# Side-chain preferences at a nanobody interface with N-alpha-acetyltransferase 40

A lone tryptophan, carried on a β-strand, is the most distinctive residue of this site on N-alpha-acetyltransferase 40 from *Rhizoctonia solani*. Elsewhere the site consists largely of helices and loops in which leucines mingle with glutamates and lysines. The binder is a 119-residue nanobody, and both chains are numbered sequentially as shown, without an antibody numbering scheme. None of these binders has been made or assayed, and all structures and binding effects are computed.

Target sequence: MPKSQIPRNRKPRAARPKRKLHELEVLAEKANQLSADELREIFEEYLPPPKLEGVKQDEKRTWTFVDGPTLKSTPEFKDQVWTLFEANMRDIYIQANDPDIPWDPLQKRKELEHRKARLVLVQTPDSLEAFCSFRFEAEEDENGDMRFLVYIYEIQVAQACRGTGIFRRILTALEGMCAELGVQVIMLTCFKCNAQALPIYAHLGFKEVQGESGTSQEFWKPISESTA

Starting nanobody: QVQLQESGGGLVQPGGSLRLSCAASGFTLSDYFTYWVRQAPEKGLEWVSTILRKTGKTYYKDSVKGRFTVSRDNAKNTLYLQMNSLKPEDAAQYYCARLSRREPPGIYRGQGTQVTVSS

Computed backbone of the complex, before any changes:
């Protein structure tokens, strides 16, 4: 059975650090300078094959990497991404009514088109089947220890393509790419009202970040040494 | 048991060359993300170069591109940094590093090797 969409919003970030950069912040900056082609080459090394019954559909697919500025300047891609995101998430955002993560189409479009945004698009000639939007970041954990991480801002699968394994294939390839680049943690936020999505992250090995919130749950997953 | 030991530093004139080595023990270099960083007196750590563990692709800080070459010899479990056309701003303590992906995350570094560039 296809599941409700997983993608998660992340609270806005504003401030730049004023002090000297931590070593892991420098690594995140270097990852942010990699081209879309460089990322695609690494990602493809870790992309598992489709299940047997999915081989024919997979042959129709193109796995396209773009950054936010390229998304902004490519109307077809921009419109496909927005249509899929809105279809999957508008009602969930409204139901969540999160004071920090409102339904704000203008802000969400800027987030997807941000200079640090990285997107994987899974396309056929006729449609967008899935996309993932993520960023390389460095941030302190609750103990003040710096982490080099990937934050998943969106991972969206079209309803017709759910249950075919495409979400897991995206995540598996992303984890392999992260291991290759020295990323330590993958993180995301999921609305609590998205009741079908929450158990999936625990099943996939994500751990809950302890703390507030009444409307959203942040998750993290360490990058395993065995993902190679 | 995890150890990284840097060597090959020394005093050179501007325009000179050095080859740094980082011998690893207690783990296999090609299984982990490894990199070179440097630190000049009263400055923060500065990333220099990385070689990816699976693809072998190399990446460099802009100011060292074309002058430095990172490489790895898996049979010797050793990471190298060939430094050519050295400049005074390259003078620093050089370290090789490995990221830990355990809880809590961390960094393994050796004791470093000093590169001094003086005219």
């Amino acid at each position: 059975m296809p599941k409700s969409q997983i993608p998660r919003n992340r609270k806005p970030r504003a401030a730049r650090p004023k002090r000297k950069l931590h070593e892991l912040e420098v690594l995140a900056e270097k990852a942010n300078q990699l081209s879309a082609d460089e990322l695609r080459e690494i990602f493809e090394e870790y992309l598992p094959p489709p299940k047997l019954e999915g081989v024919k559909q997979d042959e129709k697919r193109t796995w396209t990497f773009v950054d936010g500025p390229t998304l902004k300047s490519t109307p077809e891609f921009k419109d496909q991404v927005w249509t899929l995101f809105e279809a999957n998430m508008r009602d969930i955002y409204i139901q969540a009514n999160d004071p920090d993560i409102p339904w704000d189409p203008l802000q969400k479009r800027k987030e997807l088109e941000h200079r640090k945004a990285r997107l994987v698009l899974v396309q056929t000639p006729d449609s967008l089947e899935a996309f993932c939007s993520f960023r390389f970041e460095a941030e302190e954990d609750e103990n003040g220890d710096m982490r080099f991480l990937v934050y998943i801002y969106e991972i969206q699968v079209a309803q017709a393509c759910r249950g075919t394994g495409i979400f897991r294939r995206i995540l598996t390839a992303l984890e392999g790419m992260c291991a290759e680049l020295g990323v330590q943690v993958i993180m995301l936020t999921c609305f609590k009202c998205n009741a079908q999505a929450l158990p999936i992250y625990a099943h996939l090995g994500f751990k809950e970040v302890q703390g507030e919130s009444g409307t959203s749950q942040e998750f993290w997953k360490p990058i395993s040494e065995s993902t190679a | 048991q995890v150890q990284l030991q840097e060597s090959g530093g020394g005093l050179v004139q501007p325009g000179g060359s050095l080859r740094l080595s980082c011998a690893a023990s207690g783990f296999t270099l090609s299984d982990y993300f490894t990199y070179w960083v440097r630190q000049a007196p009263e400055k923060g750590l500065e990333w220099v170069s990385t070689i990816l563990r699976k693809t072998g692709k190399t990446y460099y800080k802009d100011s060292v591109k074309g002058r430095f070459t990172v490489s790895r010899d898996n049979a010797k479990n050793t990471l190298y940094l060939q430094m050519n056309s050295l400049k005074p701003e390259d003078a620093a303590q050089y370290y090789c590093a490995r990221l830990s992906r355990r809880e809590p995350p961390g960094i393994y570094r050796g004791q470093g090797t000093q590169v001094t560039v003086s005219s």

In the starting model, the nanobody's CDR1 and framework lie against the helix bearing target E23 and L27, CDR2 covers target E180 and L181, and CDR3 stretches from target L24 to E225 and the tryptophan, W220. Each variant is built on, and compared with, the best design so far.

1. The first variant combines Y32→D + R53→D + L99→Y. Binder Y32 in CDR1 hydrogen-bonds to target E225, R53 in CDR2 rests on target A179, and L99 in CDR3 lies against target L24 and G182. The combination pushes predicted binding downward, and the starting design is retained. The variant cannot be placed reliably on the target, so its contacts are unknown. Two new carboxylates near an acidic surface and a bulky ring in place of leucine are plausible costs, but their effects cannot be separated.

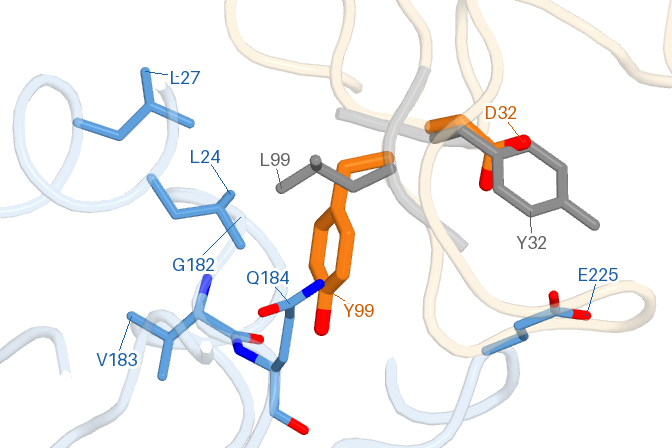
L99→Y and Y32→D are laid onto the earlier design's pose near target L24, G182 and E225, with old side chains in gray, new ones in orange and target residues in blue. The close-ups each come from a single predicted structure, whose polar contacts are dashed; only those that persist from model to model count as bonds in the text.

2. F33→P replaces a CDR1 ring that touches target L27, L181 and G182. With this replacement, the binder is predicted to hold the target less firmly, and F33 stays. No dependable arrangement of the complex emerges. Proline probably cannot cover the same nonpolar patch, and its constrained backbone may also distort the loop.

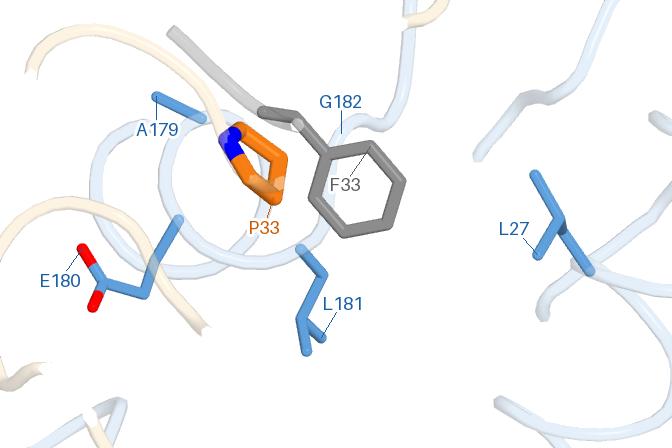
F33→P is shown with target L27, L181 and G182.

3. Y59→K exchanges a CDR2 tyrosine that leans on target L34. Carrying lysine here, the binder is expected to attach less firmly, and the replacement is set aside. The modelled placement is too uncertain to assign contacts, although a charged amine would seem a poor neighbour for leucine.

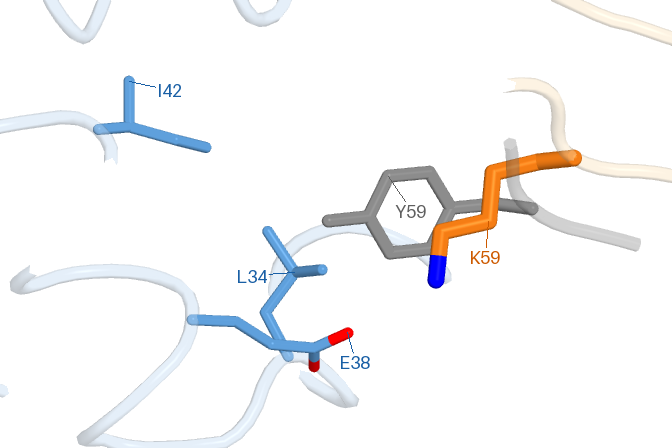
Y59→K is shown with target L34, E38 and I42.

4. Y59→L changes the same tyrosine, again starting from its contact with target L34. In summary, the prediction is an improvement, and this variant becomes the best design so far. The new leucine only grazes L34, so the contacts do not explain the gain. Taken with the lysine result, it suggests that an uncharged, largely nonpolar side chain suits this position.

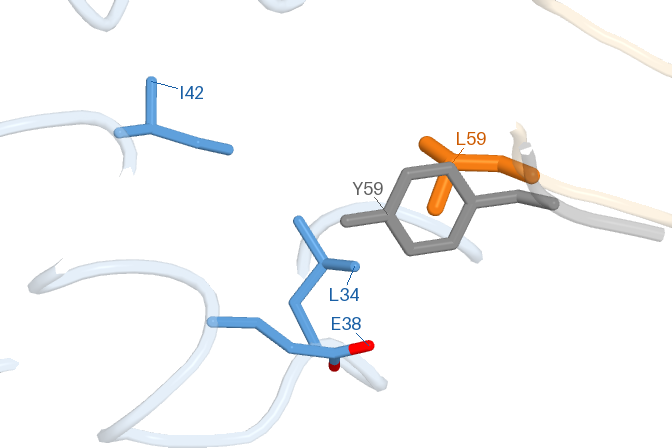
Y59→L is shown with target L34, E38 and I42.

5. E103→K reverses the charge of a CDR3 residue lying against target W220. The reversal moves computed binding downward, and glutamate is kept. Lysine still reaches W220, which points to charge as the likelier cause. Target K207 is nearby and would be expected to favor an acid over another amine.

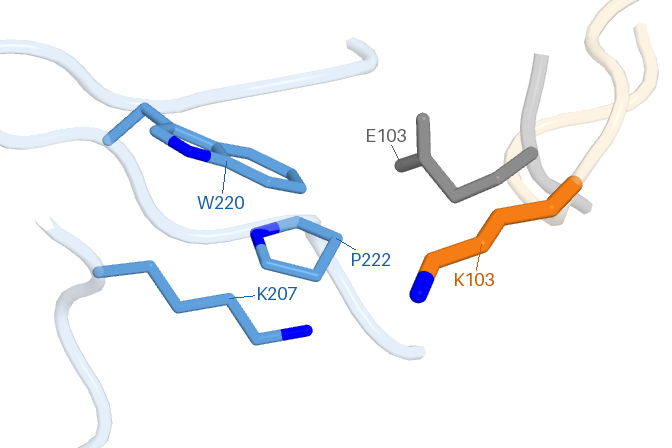
E103→K is shown with target K207, W220 and P222.

6. R101→G removes a CDR3 side chain that, in the best design so far, rests against target E225. With glycine here, the modelled binder holds the target more firmly, and the replacement is carried forward. G101 makes only marginal contact with target I223. The benefit may therefore come from the backbone, since glycine permits conformations and close approaches that are difficult for arginine.

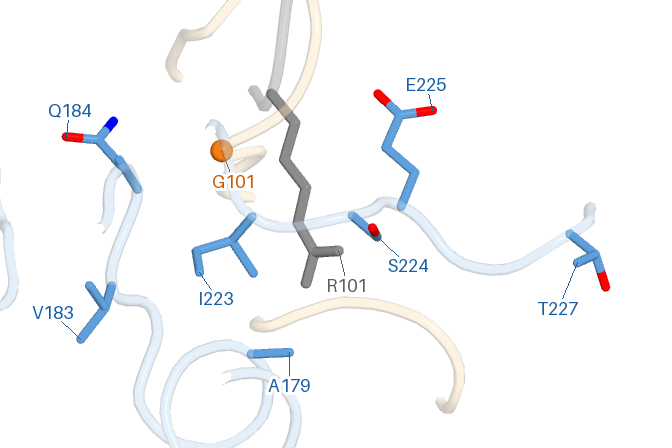
R101→G is shown with target I223, S224 and E225.

7. L52→S alters a CDR2 leucine seated against target E180 and L181. Carrying serine, the binder is predicted to attach far less firmly, so L52 remains. The variant has no trustworthy position on the target. A small polar group presumably fails to bury the hydrocarbon surface that leucine covers at the end of this target helix.

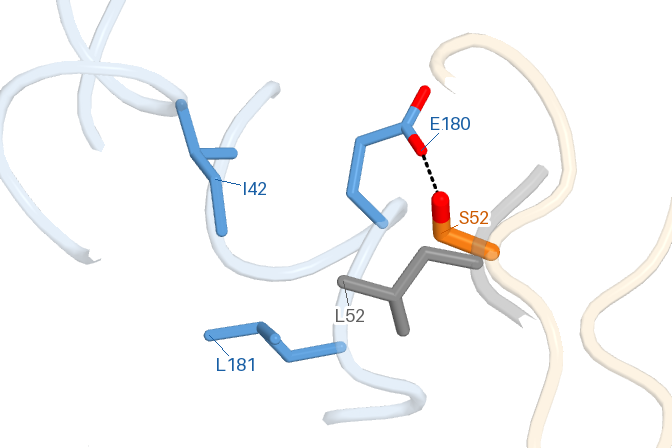
L52→S is shown with target I42, E180 and L181.

8. I107→N replaces a CDR3 isoleucine in contact with target L24. The computed result is a large setback, and isoleucine is retained. Asparagine forms a hydrogen bond to target E23 but gives up the contact with L24. The new bond probably repays little of the lost nonpolar burial, because both polar groups could otherwise bond to water.

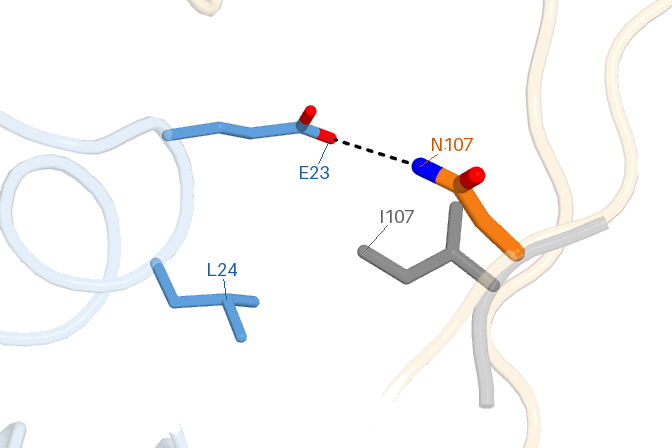
I107→N is shown with target E23 and L24.

9. F33→Y + K57→R + R102→E alters all three CDRs. Beforehand, F33 covers target L27, L181 and G182, K57 forms a salt bridge with target E38, and R102 lies along target E225. Together, the replacements push predicted binding downward, and none is kept. Y33 preserves the ring's contacts and adds target E180, R57 pairs with target E41 instead, and E102 has no lasting partner. Elsewhere, binder L45 gains contact with target E23 and binder L99 with target L27, while binder W47 loses target V26 and L27 and binder L52 loses target L181. This disturbed nonpolar packing could account for the decline, but no single replacement can be blamed.

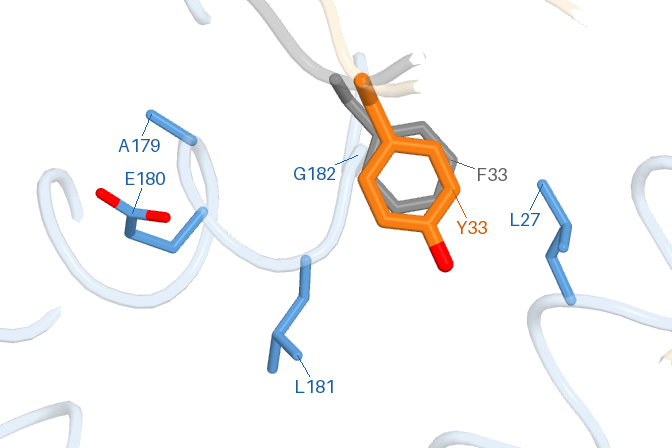
F33→Y is shown with target L27, E180, L181 and G182.

10. R102→G changes only the CDR3 arginine that lies along target E225. With this replacement, the binder is expected to hold the target more firmly, and the variant becomes the best design so far. G102 makes no persistent contact, and binder K57 no longer rests against target E38, so the contacts offer no explanation. As at position 101, a smaller and more flexible residue may let the loop settle more comfortably.

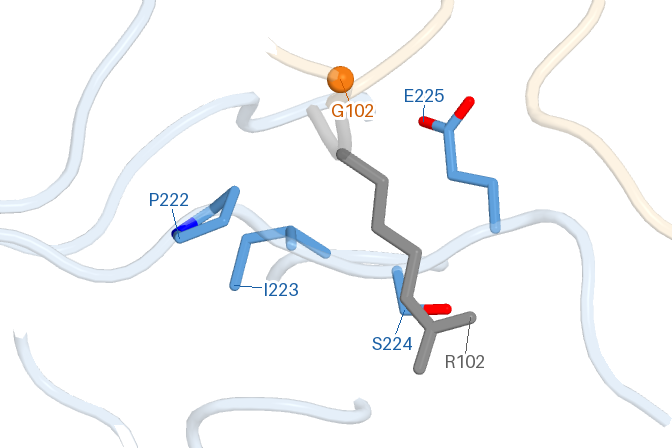
R102→G is shown with target P222, I223, S224 and E225.

11. L59→Y + S100→D + E103→D restores the CDR2 tyrosine and places two aspartates in CDR3. Beforehand, L59 skims target L34, S100 lightly brushes target Q184 and E225, and E103 lies against target W220. Carrying all three, the binder is predicted to attach more firmly, and the set is carried forward. Y59 regains full contact with L34, D100 makes a backbone hydrogen bond with Q184, and D103 keeps W220 while forming a salt bridge with target K207. A backbone hydrogen bond between binder Y60 and target K30 is lost. The salt bridge agrees with the charge preference inferred from variant 5, but the gain belongs to the set, and it does not show that tyrosine now outperforms leucine.

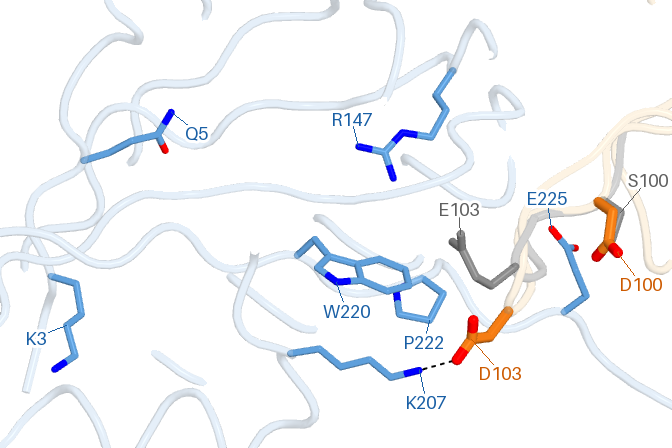
E103→D and S100→D are shown with target K207, W220, P222 and E225.

12. P105→G replaces a CDR3 proline that sits against target R147 and Q184. In summary, the prediction is a setback, and proline stays. Glycine loses both contacts and only just reaches target D145. The proline ring probably supplies both contact surface and rigidity, so flexibility does not appear useful everywhere in this loop.

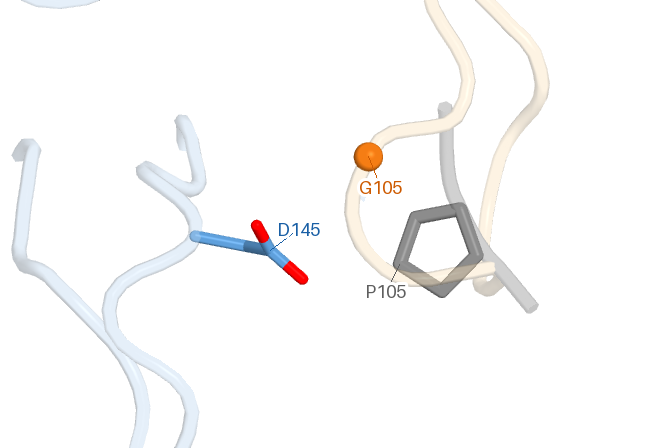
P105→G is shown near target D145, with the old binder laid onto the new pose.

13. R53→H changes a CDR2 arginine that now touches target A179 and forms a salt bridge with target E225. This replacement pushes computed binding sharply downward, and arginine is kept. Histidine rests on target E180 instead. Binder P105 gains contact with target V185, but binder D100 loses its backbone hydrogen bond with target Q184. Being shorter and mostly neutral, histidine probably cannot stand in for arginine in the ion pair.

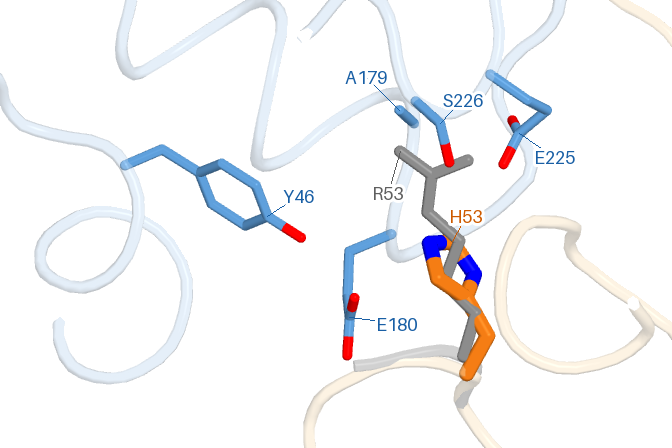
R53→H is shown with target A179, E180 and E225.

14. D31→G removes a CDR1 carboxylate that only brushes target E225. With glycine here, the binder is predicted to hold the target about as firmly, and the best design so far is unchanged. G31 makes the same glancing contact, which suggests that this peripheral side chain contributes little.

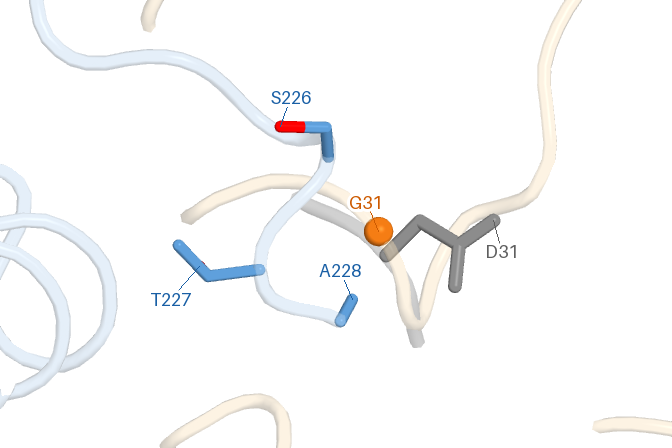
D31→G is shown with target S226, T227 and A228.

The best design overall is variant 11. Because position 59 returns to tyrosine, it differs from the start only by S100→D + R101→G + R102→G + E103→D. It is predicted to bind far better than the starting design, although confidence in its modelled interface is only moderate.

Final nanobody: QVQLQESGGGLVQPGGSLRLSCAASGFTLSDYFTYWVRQAPEKGLEWVSTILRKTGKTYYKDSVKGRFTVSRDNAKNTLYLQMNSLKPEDAAQYYCARLDGGDPPGIYRGQGTQVTVSS

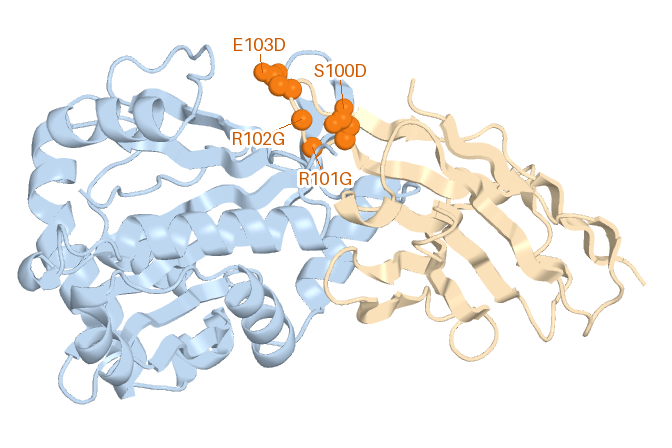
The whole final complex is shown with the target in pale blue, the binder in pale orange and the side chains that differ from the start as orange spheres.

The predictions favor a binder that covers the target's leucines with nonpolar side chains: F33 on target L27 and L181, L52 on target L181, and I107 on target L24. Binder W47 and L99 extend this surface, while Y35 and R109 make polar contacts with target E23, though none of these four is varied alone. At binder position 59, leucine and tyrosine both appear in favored designs, with leucine ahead in the direct comparison.

Around this core, the models favor specifically placed charges, namely arginine at binder position 53 to reach target E225 and an acid at 103 beside target W220 and K207. In CDR3 they prefer proline at 105 and glycine at 101 and 102, with G101 hydrogen-bonding backbone to backbone with target I223 in the final complex. The replacements they disfavor most are serine at 52, asparagine at 107 and histidine at 53, followed by proline at 33, lysine at 59 or 103, and glycine at 105.